A nanobody against a proteasome assembly chaperone family protein

The nanobody covers a mostly helical surface with neighboring loops, where leucines and phenylalanines lie among charged side chains. Its target is a proteasome assembly chaperone family protein from Thermoproteota. Nothing here was measured: the structures and all effects on binding are model predictions.

Target sequence: MSYRPIYEEEYDGLVYLEYKQVRVEKPSFMILGLPDAGLVGVIASTHLVRTLGMEEYGGIDSPKLMPPIAVINKGAPRPPLRLFHKDNIIVLVAETAIPPAAINTLSEFIIEYARRMSIDYLVSIVGLAAPNRLEIEKPSVYWLASSDEAKSLAEKLGVKMMNDGYLVGPYALVLKEAVRKRVNNLILLAEAFMDFPDPEAAAAVLQVLSKAIGKEVDVKKLLEEAEMIRLRMKELMKQTRQALSEMRRGYEYQPPLLYT

Starting nanobody: QVQLVESGGGLVQAGGSLRLSCAASGYTSSLKIMGWFRQAPGKEREGVAAMFLLSGGTLYADSVKGRFTISRDKGKNTVYLQMDSLKPEDTATYYCAATTSSSLASGFSHWGQGTQVTVSS

The predicted pose of the binder on its target:
């Protein structure tokens, strides 16, 4: 595999890198695995990449906005945000917490990239913090959509819409930008622990995502390895909690002051 | 076959402390997660705390965070719940639970008989 990118681009302090050119088949999906409650997105997207045998083709870094971290993969340095592709699917996986200073520009770039690549559906995988999570054996999955097209896809999945509440963090900004820029963003939210890695919530979302993308995703191994995943994700969970703690302050289970 | 026996319940004044024990016996080498649940009369059973035995991770219900501590005697099959700053709202039957699954998706398969905790005001 090449150490040197064949293409680089600066976007408002971010550096987008490609190691090889990819052709995304239709209908195209881009899956976001950004760190959030329970690391549901990171856990689900990492499992998806491995299960589908996806190939890394690029990534996103920022000398100005990201910590000085290199991900070492089989002896090769990789950026903290990694891009994988197979057939009609792209997955963005974060290896580090997203610093607050990077959230706005990263969210804008993700939407610009989805538009540039003519992505049909941008899918966010989010943990929905549940105070009663210990009592929940099977986490429920909910959806939000940026558009009628994304809503139409969601309605085929047999899960409920999230009616009222707050969404906080990078996925919130992605959703808001998707609405403004007319990108079909489907958000799948699983009930999850706030500050503890939640492979069970990730498994629940993957089963719904499997229907959305029309590809089988076996979650048995994910559930068997749940404790090893928690060990591996421990530091990322701590960093994510620190990065997001001030923004969250209990909003995610509160109704808005005005709602219909 | 796994058997769970709770002990350490009783009557205590508000603001006091109590320590619950859960002794596991039988085929215990396969246990992966142990936890504490409680049920007050007329209410649904609720989760209190859990311990992931391999990873060492611990979880708490929001209502008990900072007041309750789950711990384990390494080398024994006993899990403890230290309950400090007790409130009348903590009055319930407390159950120990365990599972051989490495995930919460299967739920808890083994339950103790429960021990009563009563917190007087």
């Amino acid at each position: 595999m090449s150490y040197r990118p064949i293409y680089e681009e600066e976007y408002d302090g971010l550096v987008y890198l490609e190691y090889k050119q990819v052709r995304v088949e239709k209908p195209s999906f881009m899956i976001l695995g950004l760190p959030d409650a329970g690391l549901v997105g990171v856990i689900a997207s990492t499992h998806l990449v491995r299960t589908l045998g996806m190939e890394e083709y690029g990534g996103i870094d920022s000398p100005k906005l990201m910590p000085p971290i290199a991900v070492i993969n089989k002896g090769a340095p990789r950026p903290p945000l990694r891009l994988f592709h197979k057939d009609n699917i792209i997955v963005l996986v974060a290896e580090t917490a997203i610093p607050p200073a990077a959230i706005n520009t990263l969210s804008e770039f993700i939407i610009e990239y989805a538009r540039r690549m003519s992505i049909d559906y941008l899918v966010s995988i989010v943990g929905l913090a549940a105070p009663n999570r210990l009592e929940i054996e099977k986490p429920s999955v909910y959806w939000l959509a940026s558009s009628d097209e994304a809503k139409s896809l969601a309605e085929k999945l047999g899960v409920k819409m999230m009616n009222d509440g707050y969404l906080v963090g990078p996925y919130a900004l992605v959703l808001k930008e998707a609405v403004r820029k007319r990108v079909n963003n489907l958000i799948l939210l699983a009930e999850a622990f706030m500050d503890f890695p939640d492979p069970e919530a990730a498994a629940a979302v993957l089963q719904v995502l499997s229907k959305a993308i029309g590809k089988e995703v076996d979650v048995k191994k994910l559930l068997e390895e749940a404790e090893m995943i928690r060990l591996r994700m421990k530091e990322l969970m701590k960093q994510t909690r620190q990065a997001l703690s001030e923004m969250r302050r209990g909003y995610e289970y509160q109704p808005p002051l005005l709602y219909t | 076959q796994v058997q769970l026996v709770e002990s350490g319940g009783g009557l205590v004044q508000a603001g006091g402390s109590l320590r619950l024990s859960c002794a596991a016996s039988g085929y215990t080498s396969s246990l992966k997660i142990m936890g504490w649940f409680r049920q007050a009369p007329g209410k649904e059973r609720e989760g209190v705390a859990a311990m992931f035995l391999l990873s060492g991770g611990t979880l708490y219900a929001d209502s008990v965070k900072g007041r309750f501590t789950i711990s384990r005697d390494k080398g024994k099959n006993t899990v403890y719940l230290q309950m400090d700053s007790l409130k009348p709202e903590d009055t319930a039957t407390y159950y120990c639970a365990a599972t051989t699954s490495s995930s919460l998706a299967s739920g808890f398969s083994h339950w103790g008989q429960g021990t009563q905790v009563t917190v007087s005001s």

Numbering runs sequentially along each chain, without an antibody scheme. Every swap is in the binder, and residues numbered above 130 belong to the target. Each mutant is built on the best design so far, the reference.

Relative to the starting design, swapping methionine 34 to valine and leucine 54 to phenylalanine seems to strongly favor complex formation. Position 34, in CDR1, has no lasting target contact either way. In CDR2, Leu54 lies against the target's Glu227 and hydrogen-bonds to it through its backbone. Phe54 gives up that bond but reaches Met228 and Leu231 as well. A ring covering this greasy patch is the likely gain, though the swaps are not tested separately. Both carry forward.

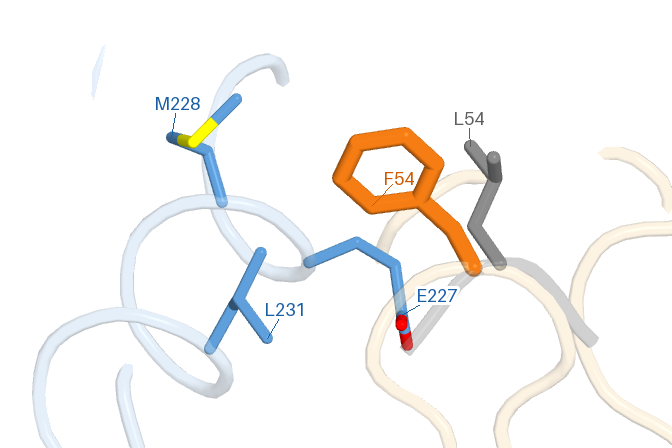
Leucine 54 to phenylalanine beside Glu227, Met228 and Leu231, with the old side chain gray, the new one orange and target residues blue. Here and below, any dashes link polar atoms that lie close in one sampled model; the text follows the consensus of the predictions, so the two can differ.

With serine 103 to alanine and serine 106 to lysine, both in CDR3, the binder is predicted to engage the target far less tightly than the reference. Ala103 keeps Glu200 but loses Leu223, and Lys106 forms no salt bridge with Glu137, which the serine grazes. The binder's Ser55 also lets go of Arg230, Leu231 and Lys234, suggesting a wider shift.

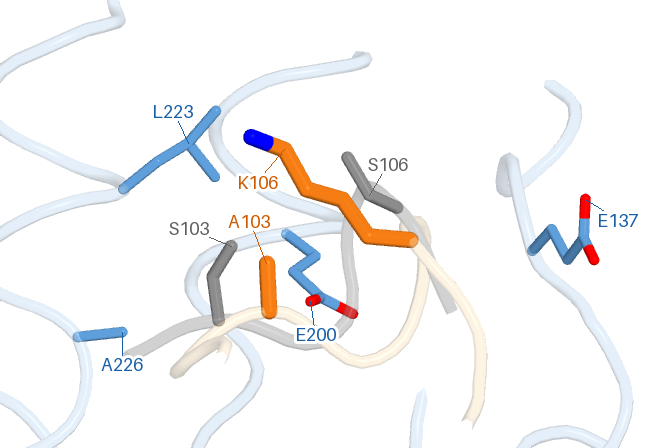
Serine 103 to alanine and serine 106 to lysine near Glu137, Glu200 and Leu223.

With phenylalanine 52 to isoleucine and leucine 104 to tyrosine installed, the model expects a far inferior binder. No reliable pose emerges. In the reference, Phe52 rests on Phe196, Glu227 and Arg230, and Leu104 on Phe193 and Glu200, so both swaps reshape contacts with the target's aromatic rings.

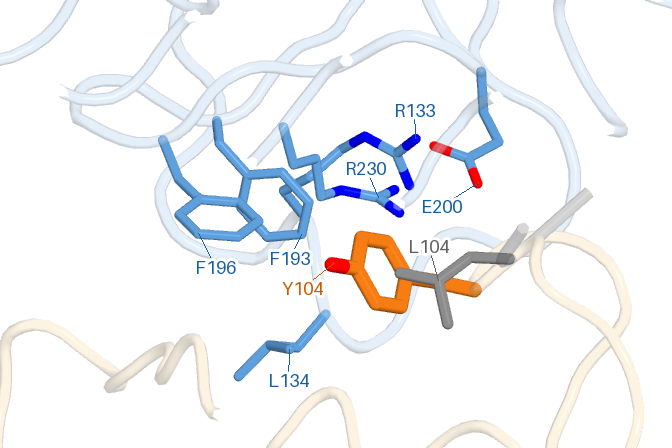
Leucine 104 to tyrosine among Leu134, Phe193, Phe196 and Glu200.

Changing phenylalanine 52 to methionine and serine 55 to phenylalanine seems to strongly disfavor the complex. The binder cannot be placed with confidence. Methionine lacks the flat face that Phe52 offers Phe196 and Arg230, while Phe55 lacks the hydroxyl that bonds to Glu227. Either could matter.

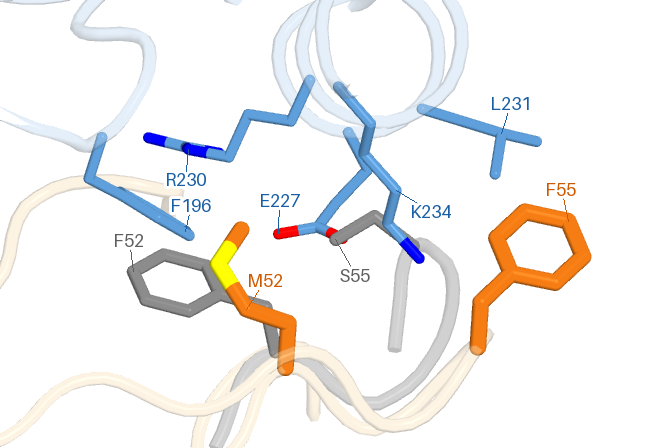
Phenylalanine 52 to methionine and serine 55 to phenylalanine, overlaid on the reference pose by Phe196, Glu227 and Arg230.

The mutant bearing serine 55 to threonine, glycine 56 to lysine and leucine 104 to glutamate is modelled as binding much less tightly. Its pose is uncertain, but charge offers a possible reason: Lys56 would sit near the target's Lys234, and Glu104 would put an acid beside Glu200.

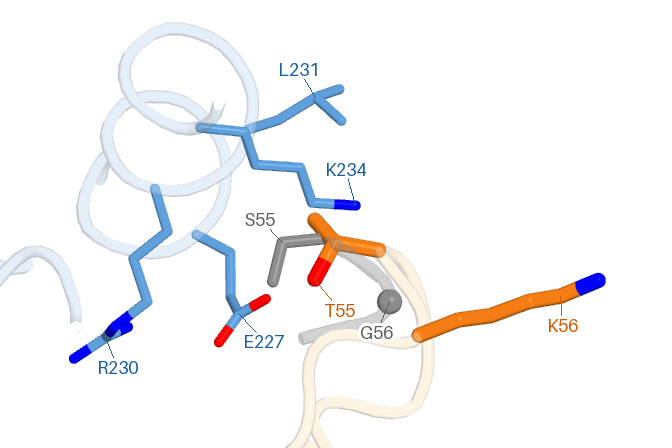
Serine 55 to threonine and glycine 56 to lysine, overlaid on the reference pose by Glu227, Arg230, Leu231 and Lys234.

Serine 102 to glycine with leucine 104 to phenylalanine gives a far inferior binder in the prediction. Gly102 loses the serine's hydrogen bonds to Glu224 and Arg230. Phe104 keeps the leucine's partners and adds Leu134, but the binder's Ala50 leaves that same residue, and Ser55 leaves Arg230 and Lys234. The larger ring may nudge CDR2 aside.

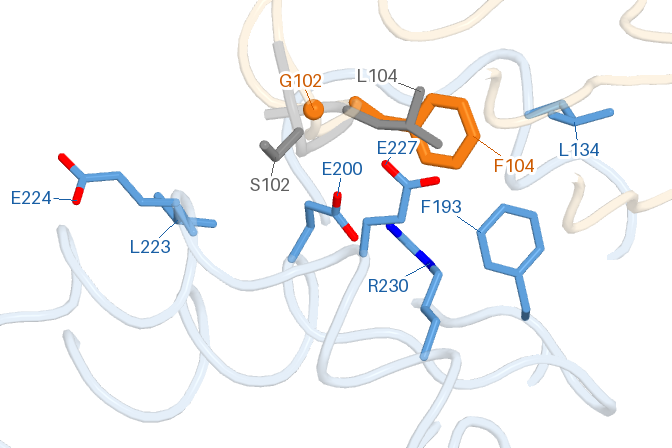
Serine 102 to glycine and leucine 104 to phenylalanine near Leu134, Phe193, Glu224 and Arg230.

Together, alanine 50 to tyrosine, serine 102 to lysine and serine 103 to histidine seem to disfavor binding heavily. No dependable pose results. The original small residues fit against Leu134, Glu227 and Leu223, respectively, so crowding is plausible.

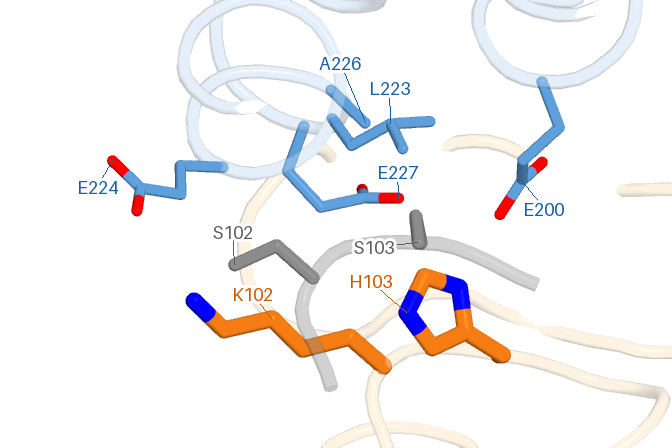
Serine 102 to lysine and serine 103 to histidine near Glu200, Leu223, Glu224 and Glu227.

Carrying serine 55 to glycine and glycine 107 to glutamine, the binder is expected to hold the target far less tightly. Its placement is unresolved. Glycine removes the side chain that meets Glu227 and may loosen CDR2, while glutamine adds bulk where CDR3 only brushes Glu137.

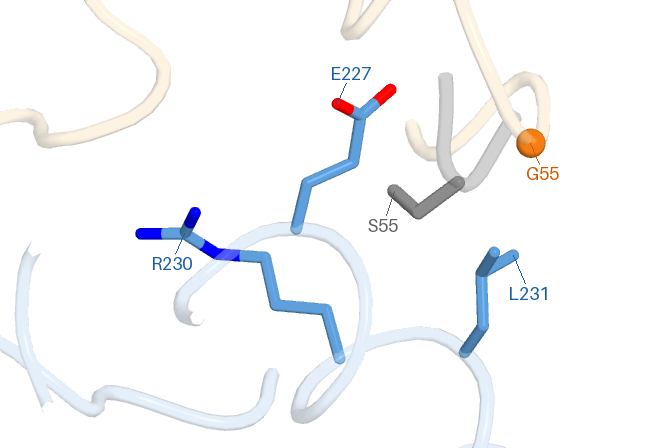
Serine 55 to glycine beside Glu227, Arg230 and Leu231.

With isoleucine 33 to tyrosine, glycine 57 to methionine and glycine 107 to lysine, the computed binder is far inferior. All replace glancing contacts with closer ones: Tyr33 hydrogen-bonds to Glu227 and Arg230, Met57 lies on Phe196, Arg230 and Lys234, and Lys107 meets Glu137. But Phe54 comes off Glu227, Ser55 loses its backbone bond there, and Ala50 leaves Leu134. The new contacts may displace more valuable ones.

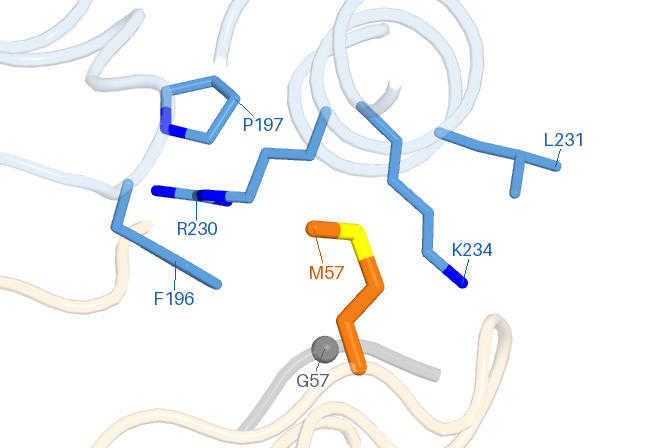
Glycine 57 to methionine beside Phe196, Arg230 and Lys234.

Swapping isoleucine 33 to leucine, glycine 57 to glutamine and serine 106 to glycine appears to work strongly against complex formation. Leu33 drifts from Glu227, and Gly106 still just skims Glu137. Gln57 settles on Arg230, while Ser55 loses Arg230 and Lys234, and Ser103 loses Leu223. As with methionine, a long side chain at 57 may compete with its neighbors.

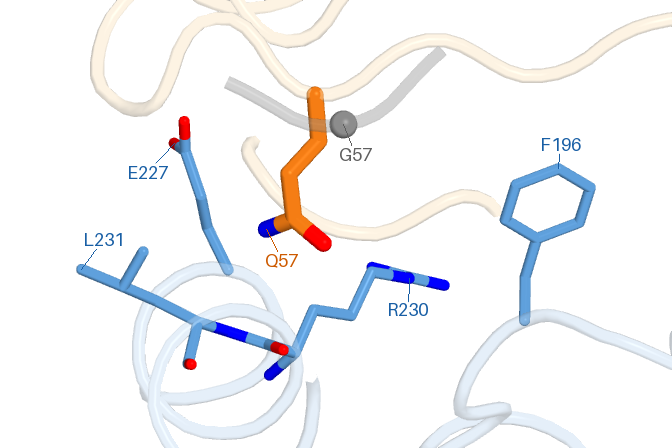
Glycine 57 to glutamine near Phe196, Glu227, Arg230 and Leu231.

The binder with phenylalanine 52 to histidine and serine 103 to leucine engages far less tightly in the model. No trustworthy pose appears. Histidine is a smaller, more polar partner for Phe196, and leucine may fit poorly between Glu200 and Leu223.

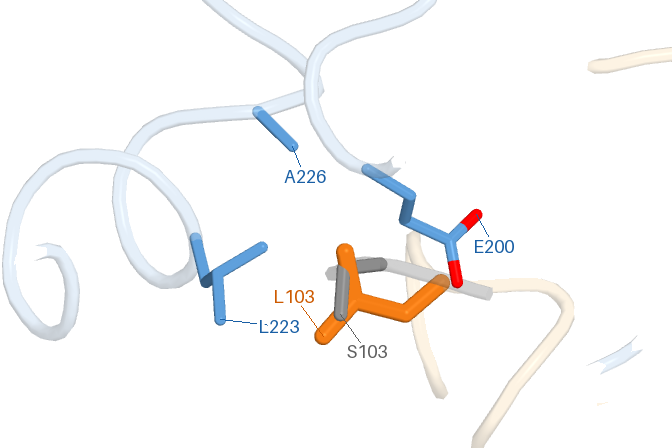
Serine 103 to leucine beside Glu200, Leu223 and Ala226.

Alanine 105 to proline plus glycine 107 to serine should make a far inferior binder, by prediction. The model settles on no clear pose. Ala105 normally touches Leu223, and both swaps restrict the backbone, possibly distorting CDR3.

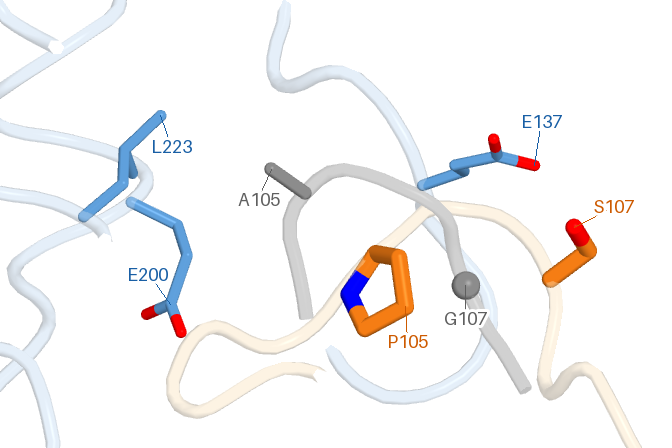
Alanine 105 to proline and glycine 107 to serine, overlaid on the reference pose by Glu137, Glu200 and Leu223.

Relative to the reference, leucine 59 to isoleucine, serine 102 to glycine and serine 103 to asparagine seem to favor complex formation. In CDR2, Ile59 keeps Phe193 and Phe196 and adds Leu134. Asn103 stays against Glu200, and its amide hydrogen-bonds to the backbone of Leu223. Gly102 drops Glu224 and Glu227 but retains the backbone bond to Arg230. That glycine also appears in a much weaker mutant, so its effect probably depends on its company. All three swaps enter the reference.

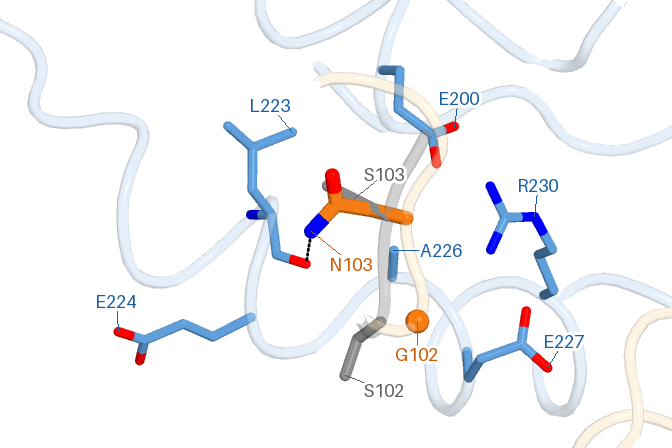
Serine 102 to glycine and serine 103 to asparagine near Glu200, Leu223, Glu224 and Arg230.

With phenylalanine 52 to methionine and threonine 58 to proline, predicted binding is far looser than the reference's. The pose is again undetermined. The ring against Phe196 and Arg230 is gone, and proline may disturb the backbone where Thr58 grazes Phe196.

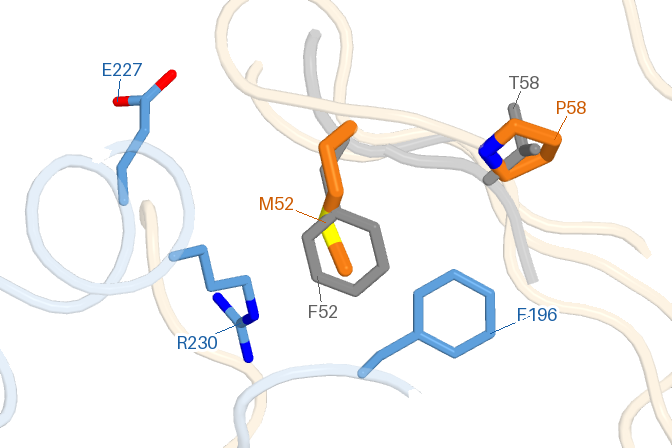
Phenylalanine 52 to methionine and threonine 58 to proline near Phe196, Glu227 and Arg230.

Installing leucine 53 to phenylalanine and serine 55 to aspartate yields a superior binder, according to the model. Phe53 makes no persistent contact, whereas the leucine brushes Glu227. Asp55 gives up Glu227 and Arg230, stays on Leu231 and bonds to Lys234 through its backbone. Phe52 also leaves Glu227, which now forms a salt bridge with the binder's Lys32. This change of partners may explain the gain, though neither swap is isolated. Both are kept.

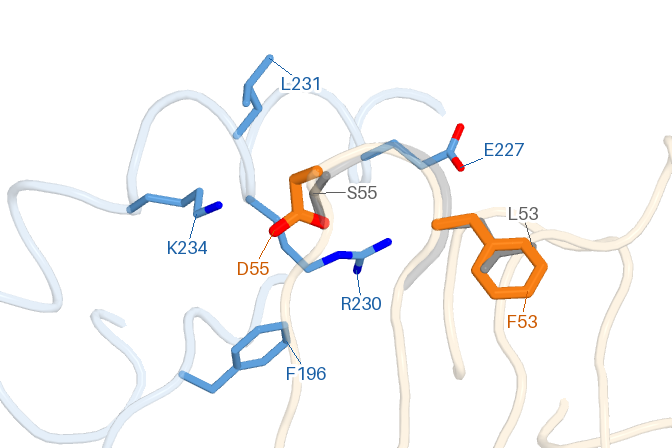
Leucine 53 to phenylalanine and serine 55 to aspartate near Glu227, Arg230, Leu231 and Lys234.

That mutant is the best overall, with a confidently modelled interface and far better predicted binding than the start. It carries Val34, Phe53, Phe54, Asp55, Ile59, Gly102 and Asn103.

Final nanobody: QVQLVESGGGLVQAGGSLRLSCAASGYTSSLKIVGWFRQAPGKEREGVAAMFFFDGGTIYADSVKGRFTISRDKGKNTVYLQMDSLKPEDTATYYCAATTSGNLASGFSHWGQGTQVTVSS

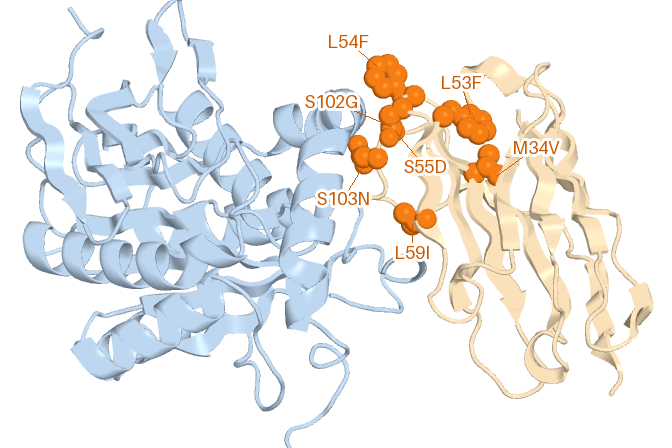
The final complex, with the target pale blue, the binder pale orange and side chains that differ from the start as orange spheres.

For this target, the predictions favor hydrophobic cover from Phe52 on Phe196 and Arg230, Phe54 on Met228 and Leu231, and aliphatic residues at 59 and 104 against Phe193. Leu134 is covered by the binder's Phe37, Ala50, Ile59 and Phe108. Polar contacts complete the fit: Lys32 pairs with Glu227, Asn103 bonds to the Leu223 backbone, and the backbones of Asp55, Gly102 and Leu104 bond to Lys234, Arg230 and Glu200.

The predictions disfavor mutants that replace Phe52 or Leu104, put side chains on glycines 56, 57 or 107, or add proline at 58 or 105. These swaps all come in combinations, so individual blame is uncertain. Extra contacts appear to help most when the existing CDR2 and CDR3 anchors stay seated.